# Nanobody design review: Nostoc glycine cleavage system H protein

The nanobody covers a patch of β-strands and adjoining loops on the lipoyl-binding domain of the glycine cleavage system H protein from Nostoc sp. This surface mixes acidic side chains with hydrophobic ones and exposed backbone. All structures and binding effects described here are computed, not measured.

Target sequence: IATIGITEFAVDQLGDVVFLELPDIGDLLTKGDTFGSIESVKAVENLNAPITGTVVERNEILVESPEAVADDPYGEGWFLKVR

Starting nanobody: EVQLVESGGGLVQPGGSLRLSCAASGRTSSIVSMAWYRQAPGKGRELVAGINSGGKTDYADSVKGRFTISRDNAKNTLYLQMNSLRPEDTAVYYCAASEYFLTRERFGSERLYNYWGQGTLVTVSS

In silico complex, binder last:
């Protein structure tokens, strides 16, 4: 089980996050393919899969409150858990 | 740049079917999400259906169960199969493409689509 969060991505100018697009539980990620996007007040950025695997957990608290993605990028700010 | 060309519009009787195609050309590797929009006379442009590179789709409530969006990645072509057509489906149908990964909540966000076709007219009338 691997955890994917914002720390897997080089987002230099991430401002306040207003929307987070994530795949559903059961979706297959393929390394290098776009799997989601993040929108801040400055820009929309695509999220490319850092690994291949199947989504087994999705952080619903973060999807509901996307501004929290920057608060704890190593802890509560995770996006997905992938097998 | 990306160019989108729609085809398949025409006159059809209520209850009939049409299949729309949208051929994408140019820098098609930048396309991550695509959608069909439509604009009826005197109305604003509205989402009909969307699809992303992960294969996720969504539909306007008014077309669910009657329309099917699909994409042939090898041909860079987007399709809309329209069944059980009604007079209220009469509109100019537009193909749109986005460089961003969109899902259900954002397929209808017109501002996020980078490229638009010229439109194809569908008329449903007896």
């Amino acid at each position: 089980i691997a955890t994917i969060g914002i720390t897997e991505f080089a987002v230099d100018q991430l401002g306040d996050v207003v929307f987070l697009e994530l795949p559903d539980i059961g979706d297959l990620l393929t390394k290098g393919d776009t799997f989601g996007s993040i929108e801040s007040v400055k820009a929309v950025e695509n999220l490319n899969a850092p690994i291949t695997g199947t989504v087994v957990e999705r952080n619903e608290i973060l999807v509901e409150s996307p501004e929290a993605v920057a608060d704890d990028p190593y802890g509560e700010g995770w996006f997905l858990k992938v097998r | 740049e990306v160019q989108l060309v729609e085809s398949g519009g025409g006159l059809v009787q209520p209850g009939g079917s049409l299949r729309l195609s949208c051929a994408a050309s140019g820098r098609t590797s930048s396309i991550v999400s695509m959608a069909w929009y439509r604009q009826a006379p005197g109305k604003g442009r509205e989402l009909v259906a969307g699809i992303n590179s992960g294969g996720k789709t969504d539909y306007a409530d008014s077309v669910k169960g009657r329309f099917t969006i699909s994409r042939d990645n090898a041909k860079n072509t987007l399709y809309l199969q329209m069944n059980s057509l009604r007079p209220e489906d009469t509109a100019v149908y537009y193909c749109a493409a986005s460089e961003y990964f969109l899902t259900r909540e954002r397929f209808g966000s017109e501002r996020l689509y980078n490229y638009w076709g010229q439109g194809t007219l569908v008329t449903v009338s007896s």

Numbering is sequential along each chain and follows no antibody scheme. Each variant is made from the baseline, the best design so far, and compared with it.

## 1. V32K

Binder V32, in CDR1, only grazes target T34 and N46. With lysine here, predicted binding is essentially unchanged, and the baseline stays. K32 makes the same marginal contacts, which suggests that neither side chain contributes much in this setting.

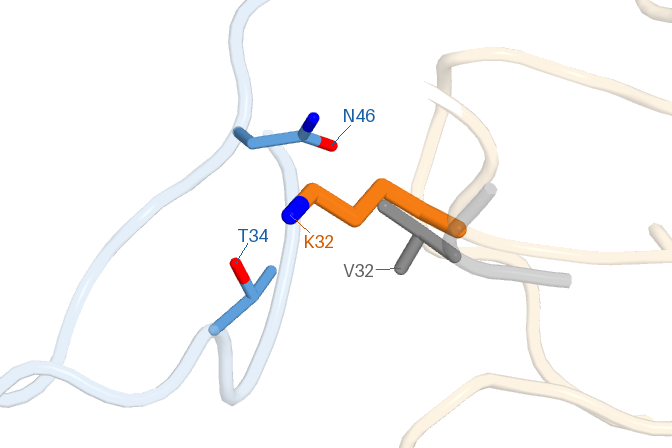
V32K beside target T34 and N46, with the old side chain in gray, the new one in orange and target residues in blue. These views use one predicted model apiece and draw its polar contacts as dashes; the description keeps to bonds found in a majority of the models.

## 2. R106W

Binder R106, in CDR3, rests against target F19 and E21 and forms a salt bridge with E39. The replacement is predicted to weaken binding greatly and is discarded. No reliable pose emerges. Tryptophan offers a broad packing surface but no positive charge, so losing the E39 pairing is a plausible cause.

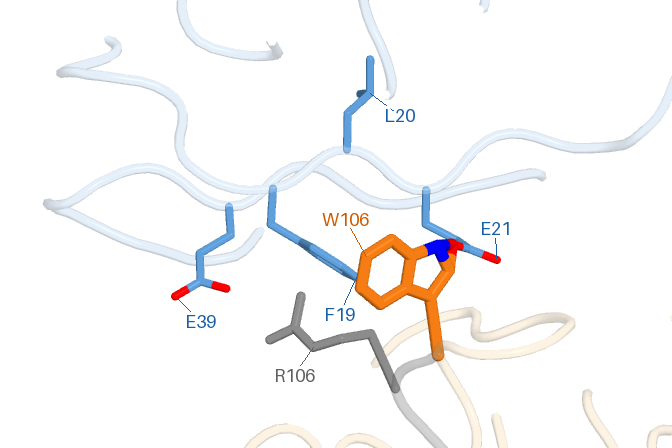
R106W with target F19, L20, E21 and E39.

## 3. Y100I

Binder Y100, in CDR3, lies against target V44. The variant performs about as well as the baseline in silico, and tyrosine is retained. Isoleucine also meets V44, so this hydrophobic contact apparently needs neither the ring nor its hydroxyl.

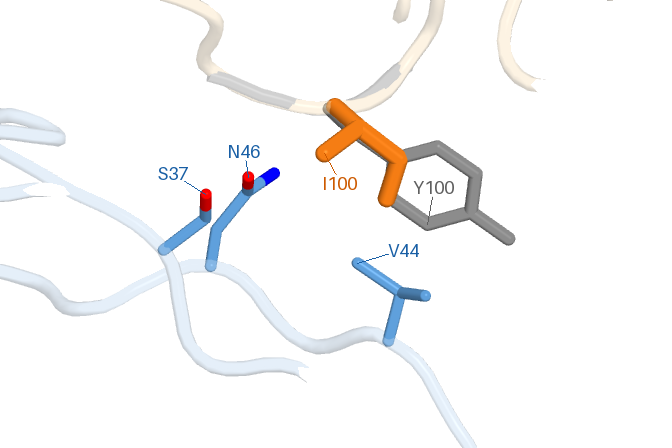
Y100I with target S37, V44 and N46.

## 4. V32K, G54L, E99L and T103R

Binder V32 skims target T34 and N46, while G54 in CDR2 has no stable contact. In CDR3, E99 makes a backbone hydrogen bond to target N46, and T103 both packs against and hydrogen-bonds to target E21. Together the replacements are expected to enhance affinity, and all four enter the baseline.

K32 now packs against target T34, L54 brushes T34 and F35, and L99 keeps the backbone bond. R103 stays against target E21, now with a backbone hydrogen bond, and adds a hydrogen bond to the L22 backbone and a salt bridge with D24. Both R103 and binder R104 sit near target R58, a possible source of repulsion. The longer reach of R103 toward the acidic loop may help, but no replacement can be credited alone.

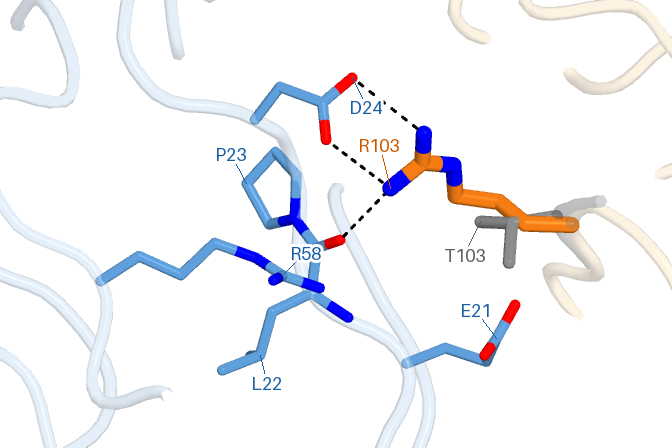
T103R with target E21, L22, P23, D24 and R58.

## 5. K56R, Y100R, R104G and R106F

Binder K56, in CDR2, forms salt bridges with target D24 and D27, and Y100 contacts target V44. Binder R104 pairs with target D24 near R58, while R106 engages target F19 and E39. Predicted binding is sharply reduced, and none of the replacements is kept. The pose is too uncertain to assign contacts. Removing positive charges that face acidic residues may be responsible, though the effects cannot be separated.

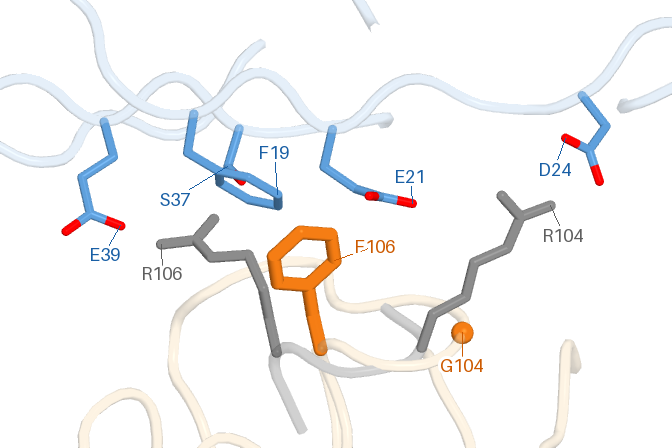
R106F and R104G with target F19, E21, D24, S37 and E39.

## 6. F101Q

Binder F101, in CDR3, lies across target E21, T34, F35 and G36, with backbone hydrogen bonds to S37 and N46. The variant underperforms badly in silico and is dropped. It has no dependable bound model. Target G36 lacks a side chain and probably leaves a shallow seat that a flat ring fills better than flexible, polar glutamine.

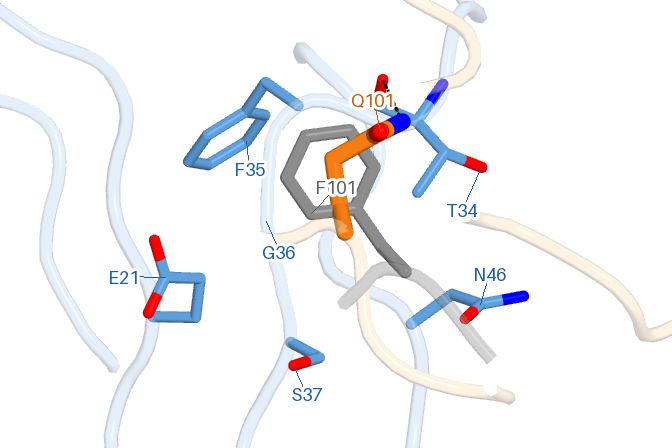
F101Q with target E21, T34, F35, G36, S37 and N46.

## 7. K56R

Binder K56 bridges target D24 and D27. Arginine is expected to reduce affinity slightly, so lysine stays. R56 preserves those salt bridges and packs against D24, but binder R104 loses its own bridge to that aspartate. The bulkier charged group may crowd a shared partner.

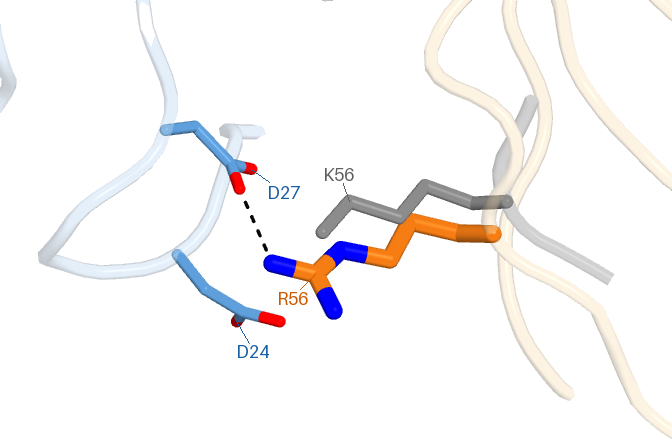
K56R with target D24 and D27.

## 8. F101R

Binder F101 covers target E21 and T34 through G36, and bonds through backbone to S37 and N46. This replacement is predicted to weaken binding severely and is set aside. The new contacts cannot be placed with confidence. As with glutamine, the loss of ring packing is the likely problem, and a positive charge does not appear to compensate, even on an acidic target.

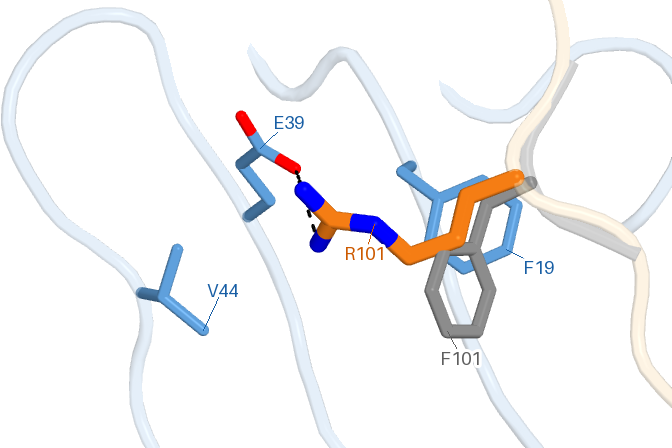
F101R, with the old binder superposed on the new pose and target F19, E39 and V44 drawn.

## 9. K32S, K56Y, R106I and R111K

Binder K32 contacts target T34, and K56 pairs with target D24 and D27. Binder R106 lies on target F19 and shares target E39 with R111, another CDR3 arginine. The combination underperforms the baseline by a wide margin in silico and is not kept. No trustworthy pose results. Losing the charges at 56 and 106 could loosen separate acidic sites at once, but individual contributions are unknown.

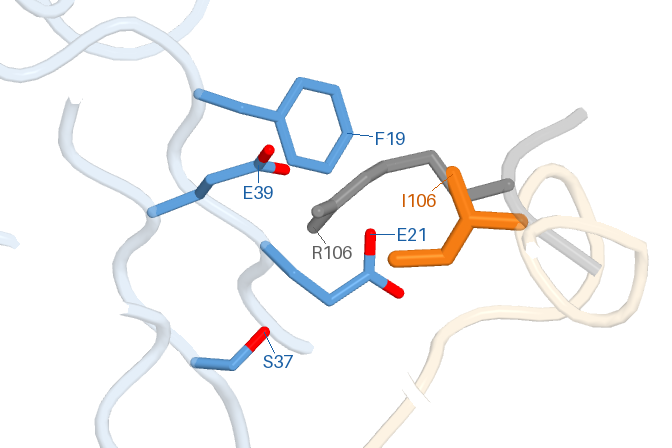
R106I with target F19, E21, S37 and E39.

## 10. R106V

Binder R106 packs against target F19 and pairs with E39. With valine, predicted binding is greatly reduced, and arginine remains. The bound arrangement is unresolved. A short, neutral side chain cannot form the salt bridge and may also fall short of F19.

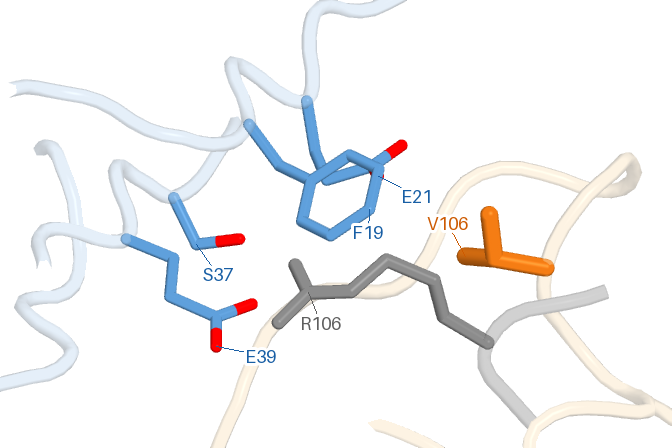
R106V with target F19, E21, S37 and E39.

## 11. L99S

Binder L99 meets the target through a backbone hydrogen bond to N46. Serine is expected to reduce affinity substantially and is not adopted. There is no reliable pose, and the contacts do not explain the loss, since serine has the same backbone. Both glutamate and leucine support the bond, so a larger side chain may help hold CDR3 in shape.

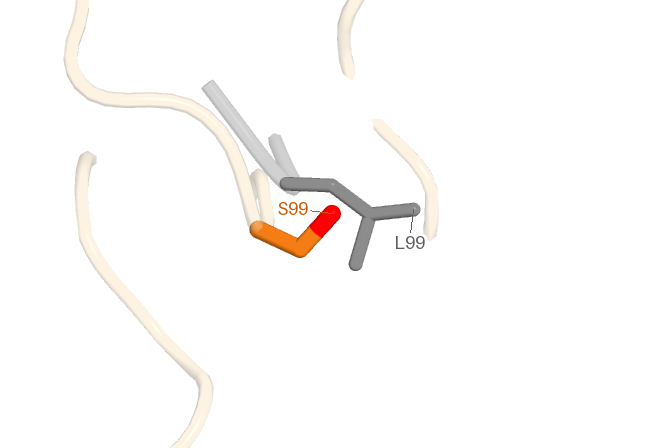
L99S, with no target residue close enough to be drawn.

## 12. R106Y

Binder R106 spans target F19 and E39. Tyrosine is predicted to weaken binding markedly, leaving the baseline as it is. The modelled placement is doubtful. A ring could in principle stack on F19 and a hydroxyl could bond to E39, yet these seem a poor substitute for a charged group.

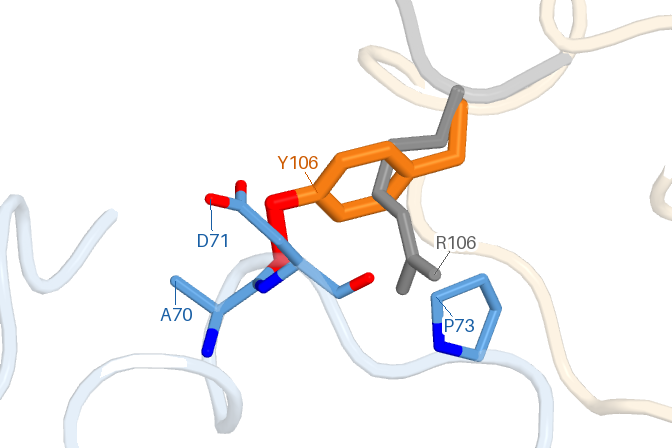
R106Y, with the old binder superposed on the new pose and target A70, D71 and P73 drawn.

## 13. L54T

Binder L54 makes only glancing contact with target T34 and F35. The variant underperforms heavily in silico, so leucine is retained. No convincing pose is found. Such light contacts do not explain the drop, especially as the starting design tolerates glycine. Threonine's β-branching may disturb the CDR2 turn.

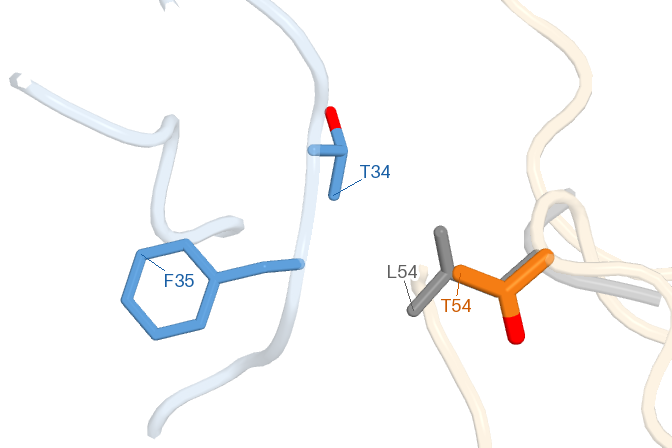
L54T with target T34 and F35.

## 14. R106W

Binder R106 still contacts target F19 and E39, now in a baseline carrying the replacements of variant 4. Predicted binding with tryptophan is again greatly reduced, and the variant is discarded. Its pose is undetermined. Every replacement tried here removes the charge, which supports the inference that the E39 salt bridge matters in both backgrounds.

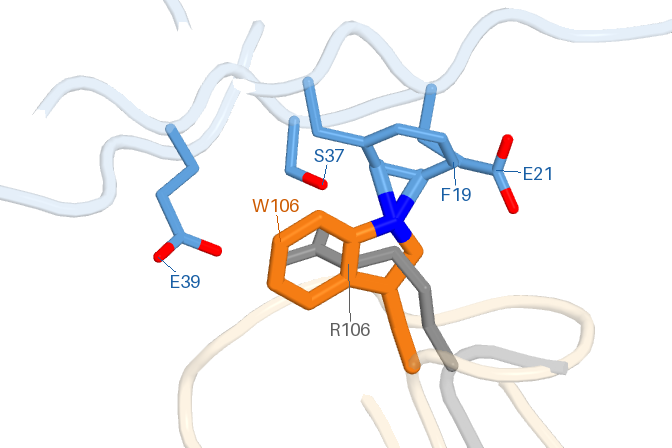
R106W with target F19, E21, S37 and E39.

## 15. R104Y

Binder R104 forms a salt bridge with target D24 but lies near the positive target R58. Predicted binding is slightly improved, and Y104 joins the baseline. Tyrosine only brushes D24, while binder L54 settles against target F35. Relief of repulsion may outweigh the lost bridge, since binder K56 and R103 already pair with D24.

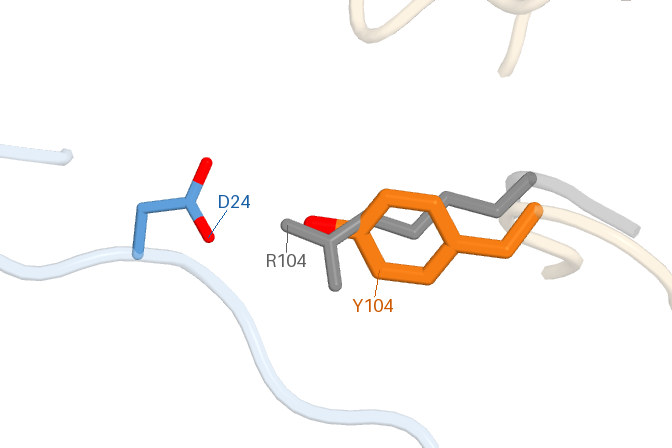
R104Y with target D24.

## 16. S53N

Binder S53, in CDR2, makes faint contact with target T34. Asparagine is predicted to strengthen binding and is carried forward. N53 hydrogen-bonds to the T34 backbone, probably because its longer amide side chain spans a gap that serine cannot.

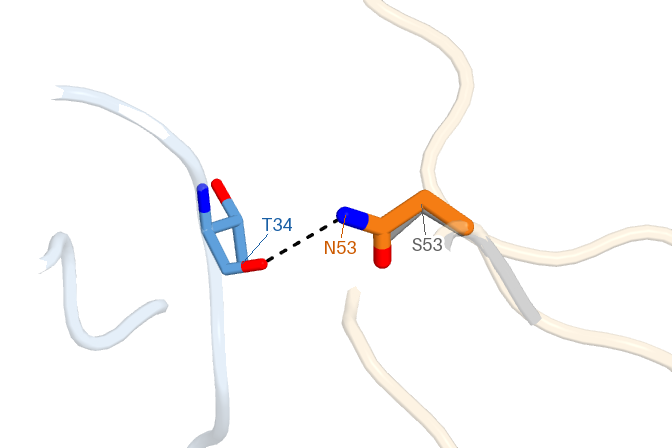
S53N with target T34.

## The resulting design and what the target favors

The best design is variant 16, carrying V32K, S53N, G54L, E99L, T103R and R104Y. It far outperforms the starting nanobody in silico, although its interface is predicted with only moderate confidence.

Final nanobody: EVQLVESGGGLVQPGGSLRLSCAASGRTSSIKSMAWYRQAPGKGRELVAGINNLGKTDYADSVKGRFTISRDNAKNTLYLQMNSLRPEDTAVYYCAASLYFLRYERFGSERLYNYWGQGTLVTVSS

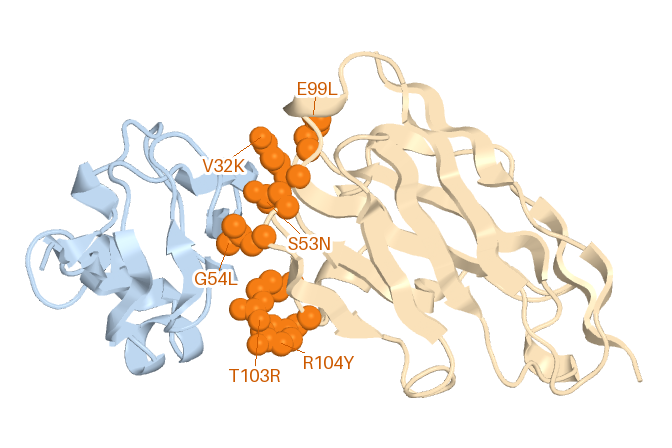
The final complex, with the target in pale blue, the binder in pale orange and side chains that differ from the start as orange spheres.

The predictions favor an interface built around binder F101 and R106: a flat hydrophobic ring over target T34 through G36, and a long cationic side chain that lies across target F19 and E21, bonds to S37 and reaches E39. Binder K56, R103 and R111 supply further salt bridges, with lysine slightly preferred to arginine at 56. Around target T34 and F35, the models favor an amide at binder position 53 and leucine at 54. Position 99 does better with leucine than serine, while 100 accepts tyrosine or isoleucine.

The predictions argue against neutral residues at binder position 106, polar or charged ones at 101, and threonine at 54. Positive charge appears most useful where it meets an acidic partner, but at 104, near target R58 and an aspartate that is already paired, neutral tyrosine is slightly favored.